The target was a DUF2470 domain-containing protein from Mesangiospermae.

Target sequence: MWVIPSEYSDAEPDPLRNFAESIVEEMNSKHAEDVHRIYSIYVESDFQATDVKMIWVDRLGFDLHVHSGEGTFAARIPFAREVSDEKGVKSSFNMMSHHAWEVEKSYAAPEFEKVELLKKVR

Starting minibinder: QNIYEEILKNFDSMERNAIYGIMEYFKFFGLNLLALSDEGIIERLEHFLSPEKAKEAFEIVKSYKEYLKSQ

A model of the two together, with the target as the first chain:
Amino acid sequence: MWVIPSEYSDAEPDPLRNFAESIVEEMNSKHAEDVHRIYSIYVESDFQATDVKMIWVDRLGFDLHVHSGEGTFAARIPFAREVSDEKGVKSSFNMMSHHAWEVEKSYAAPEFEKVELLKKVR
Amino acid sequence: QNIYEEILKNFDSMERNAIYGIMEYFKFFGLNLLALSDEGIIERLEHFLSPEKAKEAFEIVKSYKEYLKSQ
Repeated sequence: MWVIPSEYSDAEPDPLRNFAESIVEEMNSKHAEDVHRIYSIYVESDFQATDVKMIWVDRLGFDLHVHSGEGTFAARIPFAREVSDEKGVKSSFNMMSHHAWEVEKSYAAPEFEKVELLKKVR
Repeated sequence: QNIYEEILKNFDSMERNAIYGIMEYFKFFGLNLLALSDEGIIERLEHFLSPEKAKEAFEIVKSYKEYLKSQ
């Protein structure tokens, strides 16, 4: 798992808030295979997903809803570093997507920790 | 550069994203792209692109490698 800096101010508006909806739409419509691969590699899970959607993004990471025959679950994927704009999100997502592919192929890839599925979404 | 803009015209935004993702991955983690063979680059491109488009995209990644050598 990437380290998320804890010293960031929670009082300031997230720099991505005006772009978050369009970024999410683009990732789900144009990068769905990559979103699914990120789930498969970065999330500790015992089941196969039928669909994976990004539902939110902010300066520290993004949230997924993972659909399966057992219901819908959430997962939170951190960026390796804080991002500050739309370009940074796309750069980090591209990098993470390729990292996930290298792991999938069993190439020598940087170490990472998987995240756990969060509470079931009802 | 301008010649890469002509090559990139044949790629949609998702395909361009796949090409940049390889270069960004190596850059971000400080991995040595120069150590990757031509075949290793093509293999990675072919996972995200058709074989024909991977050959076209290879020229972009190879040019980036040459740039890194000049640094």

All structures and binding effects described here were computed, not measured.

## Design 1

Three edits were made to the starting binder, the first template: F to L at position 29, E to I at 43 and F to Y at 48. F29 had touched target M95, H99 and P110, E43 had hydrogen-bonded to target Y107, and F48 had rested on target W101. The predicted binding call was a large loss. No reliable complex emerged, and no single edit could be blamed. The template, always the best design so far, stayed unchanged.

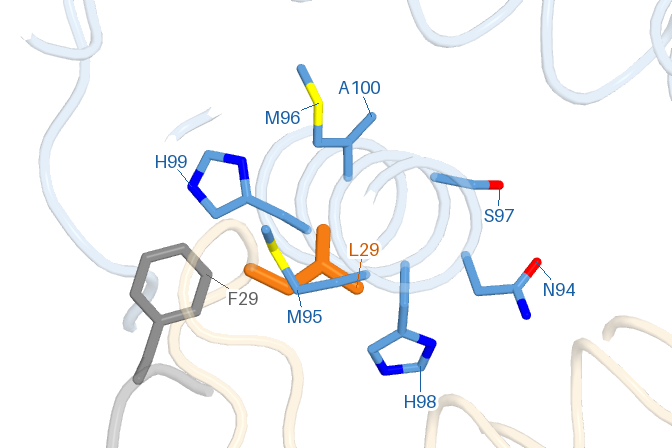
F to L at position 29, overlaid on the template's pose near target M95, H98 and H99, with the old side chain gray, the new one orange and target residues blue. Throughout, dashed lines are the polar contacts of just the one model drawn; the description keeps to bonds found in a majority of the models.

## Design 2

The edits were E to F at position 24, which had touched target S91, and Y to N at 25, which had lain against target H98, H99, E102 and P110. They were expected to lower affinity sharply. The binder could not be placed with confidence. Asparagine was probably too short to cover the tyrosine's patch, though the bulky F24 may also have hurt.

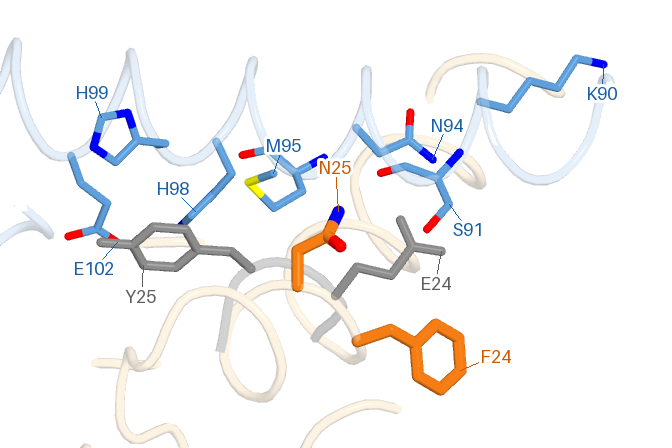
Y to N at position 25 and E to F at 24, overlaid near target S91, H98, H99 and E102.

## Design 3

Y to Q at position 25 came with F to K at 28, replacing the rings on target H98, H99, E102 and P110 and on target A80, R81 and M95, respectively. Introducing both gave far looser predicted binding. The bound arrangement was uncertain, and flexible polar chains were presumably poor substitutes for two broad packing surfaces.

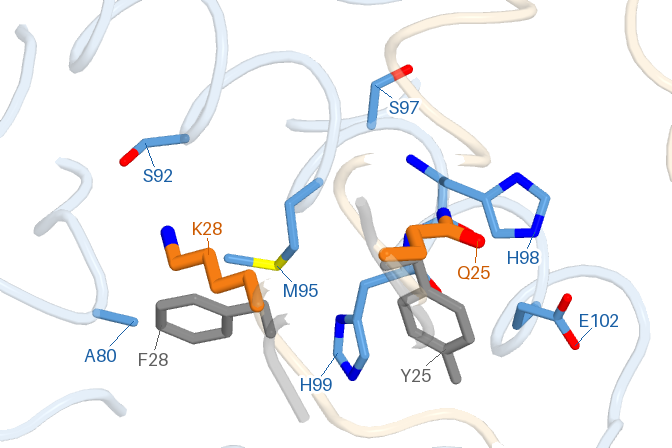
Y to Q at position 25 and F to K at 28, overlaid near target A80, M95, H98 and E102.

## Design 4

This design combined I to N at position 22 with H to L at 47. I22 had leaned on target H98, while H47 had touched target W101 and hydrogen-bonded to target R37. Predicted affinity afterward was greatly reduced. With no dependable model of the complex, lost packing at 22 and lost hydrogen bonding at 47 were both plausible causes.

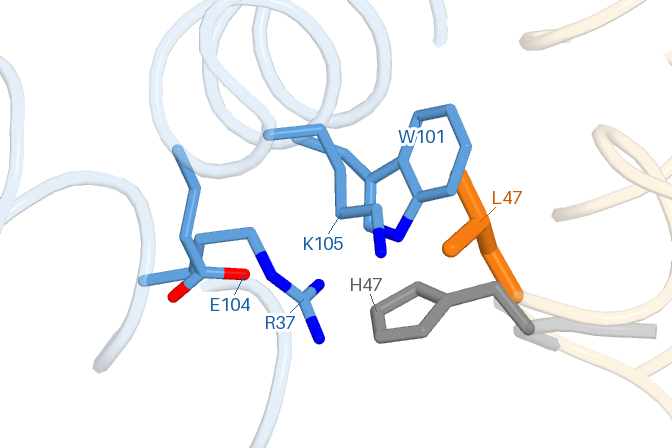
H to L at position 47, overlaid near target R37 and W101.

## Design 5

The only edit was I to Q at position 22, the helix 2 residue against target H98. The computed verdict was a severely impaired binder. No convincing placement was found. Glutamine suits helices, so the likelier problem was the loss of a nonpolar group, needed against the histidine ring or within the binder itself.

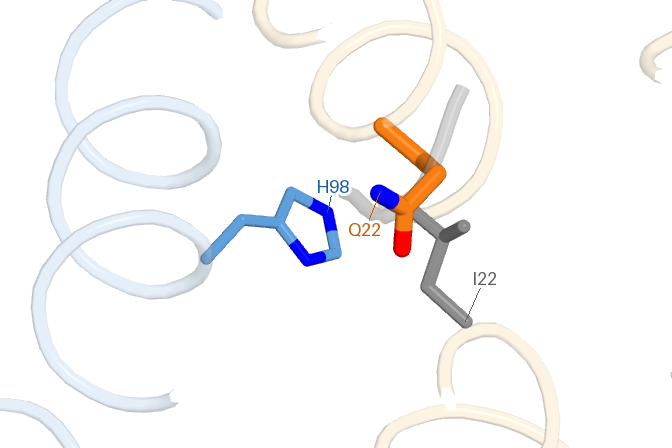
I to Q at position 22, beside target H98.

## Design 6

E to P at position 24 was paired with F to A at 28. The glutamate had met target S91, and the ring had covered target A80, R81 and M95. The predicted call was a heavy loss of binding. The new contacts could not be determined. Proline may have distorted helix 2, and alanine offered little to replace the ring.

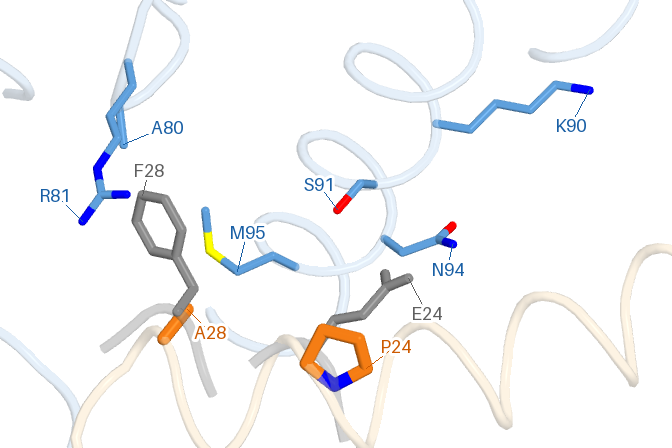
F to A at position 28 and E to P at 24, overlaid near target A80, R81, S91 and M95.

## Design 7

The edits were M to L at position 14, E to K at 43 and H to K at 47. On the target, M14 had contacted H31, E43 had bonded to Y107, and H47 had reached R37 and W101. The set was expected to cut affinity steeply. No trustworthy complex resulted. The added positive charge may have been unwelcome near target R37 and K105, although no edit was tested alone.

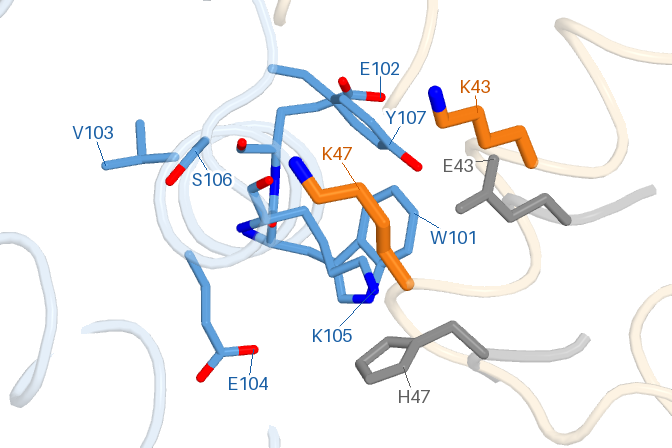
H to K at position 47 and E to K at 43, overlaid near target W101, K105 and Y107.

## Design 8

F to L at position 29 was tried alone, changing the loop residue that had touched target M95, H99 and P110. With it introduced, modelled binding was much looser. The binder had no well-defined position on the target. Since leucine is also hydrophobic, the ring's size or flat shape probably mattered.

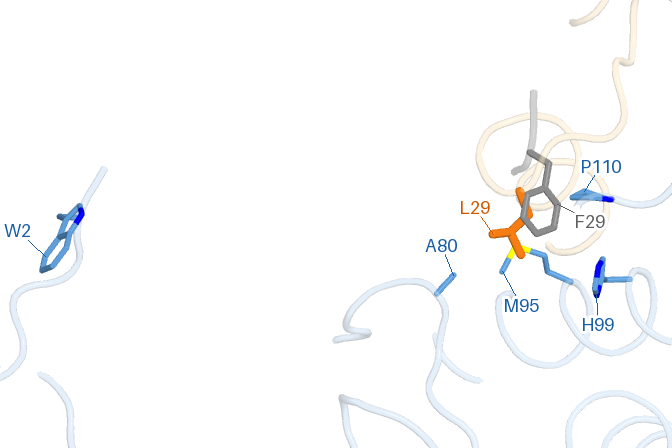
F to L at position 29, with target M95, H99 and P110.

## Design 9

E to L at position 24, next to target S91, accompanied R to Y at 44. R44 had formed a salt bridge with target E102 and lain along target H98, W101 and Y107. Computed affinity after these edits fell drastically. The complex was too uncertain to read. Tyrosine could not have kept the charge pairing, but L24 may have contributed too.

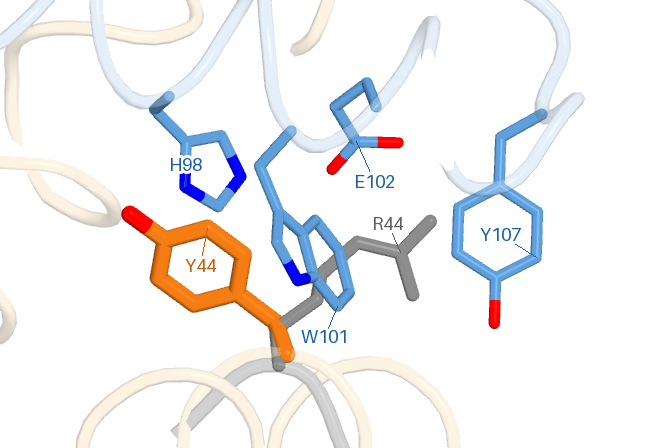
R to Y at position 44, overlaid near target H98, W101, E102 and Y107.

## Design 10

F to Y at position 48 added a hydroxyl to the ring that had rested on target W101. The predicted verdict was an improved binder, and it became the template. Y48 now packed against target H98 and hydrogen-bonded to it, a plausible source of the gain. This edit had also been in design 1, where its companions apparently masked any benefit.

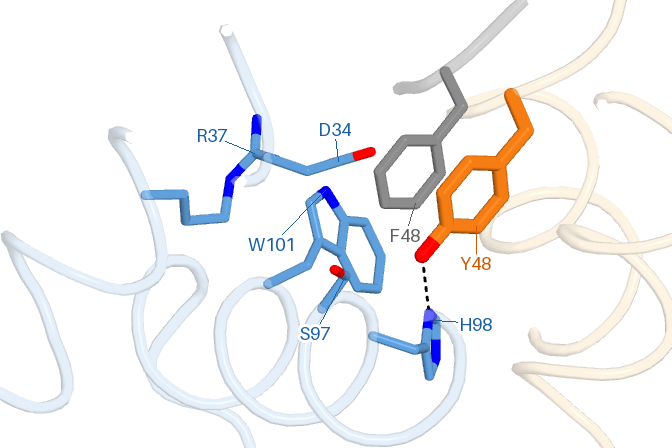
F to Y at position 48, with target H98 and W101.

## Design 11

Y to F at position 4 removed a hydroxyl from a helix 1 residue with no lasting target contact. The modelled binding call was a loss, and the edit was dropped. F4 made no lasting contact either, so the interface did not explain the result.

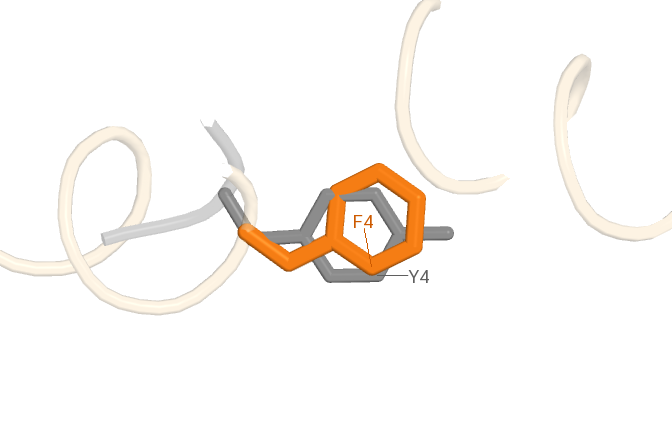
Y to F at position 4, with no target residue near enough to show.

## Design 12

The edits were N to T at position 17, Y to H at 25 and F to Y at 28. In this template, N17 had touched target N94 and shared a backbone hydrogen bond with it. Y25 had covered target H98, H99, E102 and P110, and F28 target A80, R81 and M95. The trio was expected to weaken affinity greatly. It yielded no reliable bound structure. Keeping rings at 25 and 28 may not have been enough, or the branched threonine may have strained helix 2.

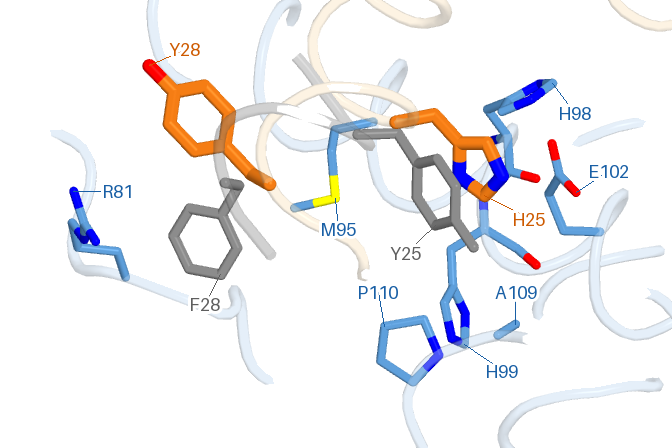
Y to H at position 25 and F to Y at 28, overlaid near target R81, M95, H98 and P110.

## Design 13

G to P at position 30 and E to K at 56 changed residues without persistent target contacts, while Y to F at 48 removed the hydroxyl bonded to target H98. Introducing all three gave tighter predicted binding, and they were carried forward.

F48 touched target H98 and W101, and neither P30 nor K56 engaged the target. Binder E24, N32 and R44 gained packing on target N94, P110 and E102, respectively. Binder F29 lost target H99, binder L31 lost target P110, and binder E43 lost its hydrogen bond to target Y107. With position 48 restored, only P30 and K56 separated this design from the start, so together they accounted for its lead over that binder. Proline may have stiffened the beginning of helix 3, but the two were never separated.

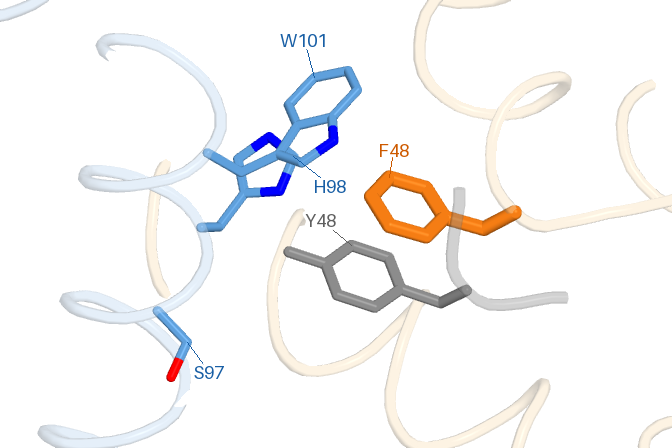
Y to F at position 48, with target S97, H98 and W101.

## Design 14

Y to Q at position 25 was combined with E to M at 43. Y25 had still sat against target H98, H99, E102 and P110, whereas E43 had only grazed target Y107. Predicted affinity afterward was far lower. No clear binding mode appeared. Losing the tyrosine seemed the likelier cause, since every design that replaced it fared badly, though always alongside other edits.

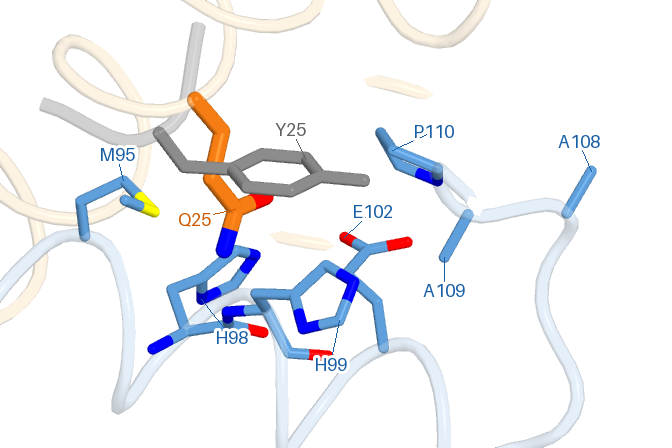
Y to Q at position 25, overlaid near target H98, H99, E102 and P110.

## Design 15

The edits were N to V at position 32, which had touched target P110 from helix 3, and A to G at 57, which had made no stable target contact from helix 5. The computed verdict was a better binder, and both edits entered the template. V32 kept the contact with target P110, and G57 gained none. Nonpolar valine plausibly suited the proline ring better than an amide had, although a contribution from G57 could not be excluded.

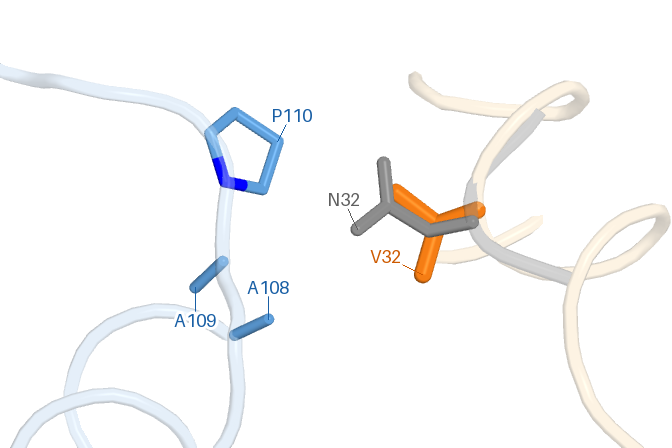
N to V at position 32, with target A108, A109 and P110.

## Design 16

F to A at position 28 came with R to L at 44. F28 had covered target A80, R81 and M95, and R44 had touched target W101 and Y107 while forming its salt bridge to target E102. The predicted binding call was a major loss. The binder could not be reliably positioned, probably because ring packing and a charge pair were removed at once.

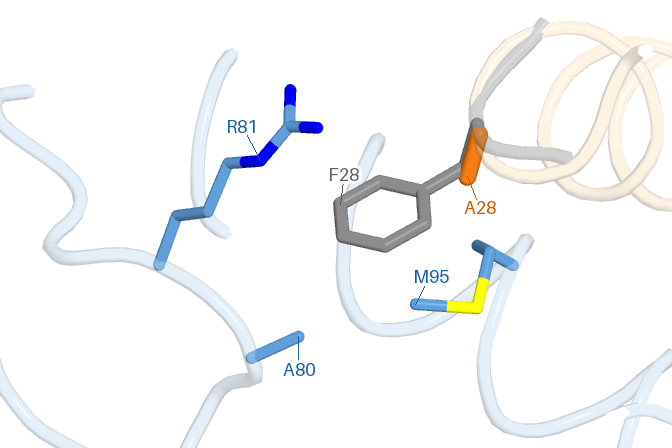
F to A at position 28, overlaid near target A80, R81 and M95.

## Design 17

E to D at position 24 was paired with R to H at 44. E24 had hydrogen-bonded to target S91 and touched target N94 and M95, and R44 had paired with target E102 beside target W101 and Y107. These edits were expected to lower affinity by a wide margin.

The binder shifted. D24 only brushed target R81, S91 and M95, and H44 kept the arginine's neighbors but made a hydrogen bond in place of the salt bridge. Binder F28 left target A80 and R81, and binder H47 lost a hydrogen bond to target Y107. New contacts from binder M14, N17 and Y20 to target H31, K90 and K87, respectively, did not compensate. Shorter reach at both positions and less charge at 44 were likely factors.

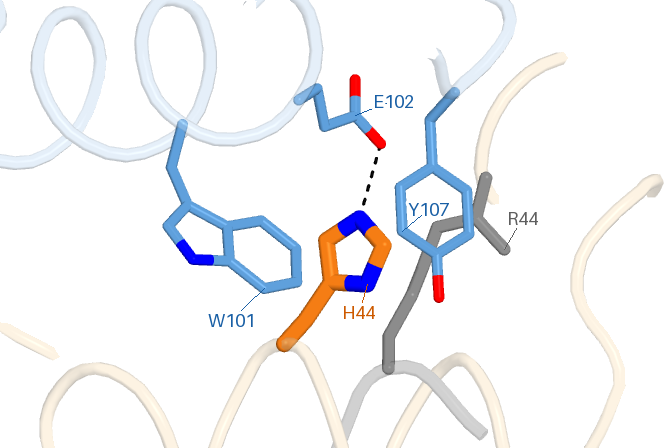
R to H at position 44, with target W101, E102 and Y107.

## Design 18

E to D at position 24 was joined by F to L at 28, shortening the side chains on target S91, N94 and M95 and on target A80, R81 and M95, respectively. With both introduced, predicted binding loosened greatly, and neither was kept. D24 held the hydrogen bond to target S91 but lost its packing, and L28 had no consistent target contact. Binder H47 again lost its bond to target Y107, while binder M14, N17 and Y25 gained contacts with target H31, N94 and M95, respectively. Similar chemistry apparently could not make up for smaller size.

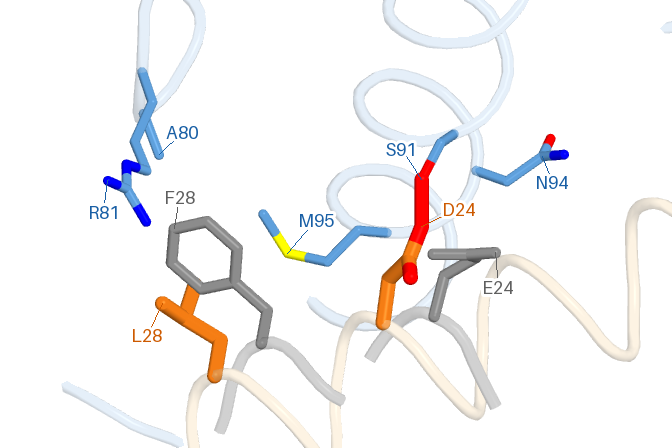
E to D at position 24 and F to L at 28, with target A80, R81, S91, N94 and M95.

## What the predictions favored

Design 15 was the best overall, with far better predicted binding than the start. It carried G to P at position 30, N to V at 32, E to K at 56 and A to G at 57.

Final binder: QNIYEEILKNFDSMERNAIYGIMEYFKFFPLVLLALSDEGIIERLEHFLSPEKAKKGFEIVKSYKEYLKSQ

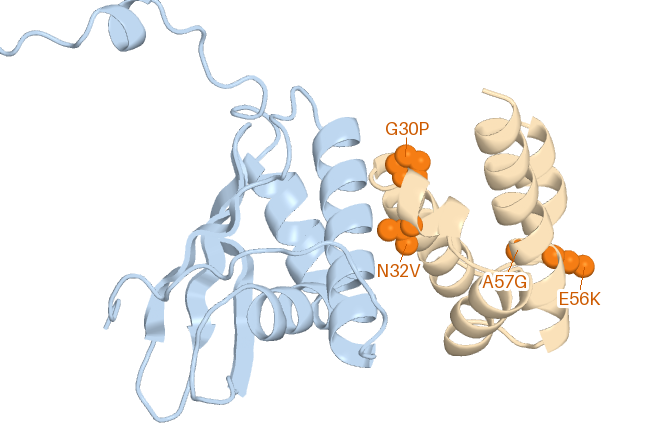
The whole final complex, with the target pale blue, the binder pale orange and side chains that differ from the start as orange spheres.

In the confidently modelled final complex, binder helix 2 and the following loop supplied a broad, mostly nonpolar face. The predictions favored isoleucine at 22 against target H98, tyrosine at 25 across target H98, H99, E102 and P110, and phenylalanines at 28 and 29 around target M95. Glutamate at 24 had the length both to bond to target S91 and to pack nearby, and valine at 32 suited target P110.

On helix 4, they favored arginine at 44 for the salt bridge to target E102, histidine at 47 to meet target W101 and Y107, and an aromatic ring at 48 against target H98, where both phenylalanine and tyrosine served.

The predictions argued most directly against glutamine at 22, leucine at 29 and, away from the interface, phenylalanine at 4, each tested alone. Combined edits also suggested avoiding smaller or more polar side chains at 25 and 28, a shorter acid or proline at 24, and any loss of the positive charge at 44.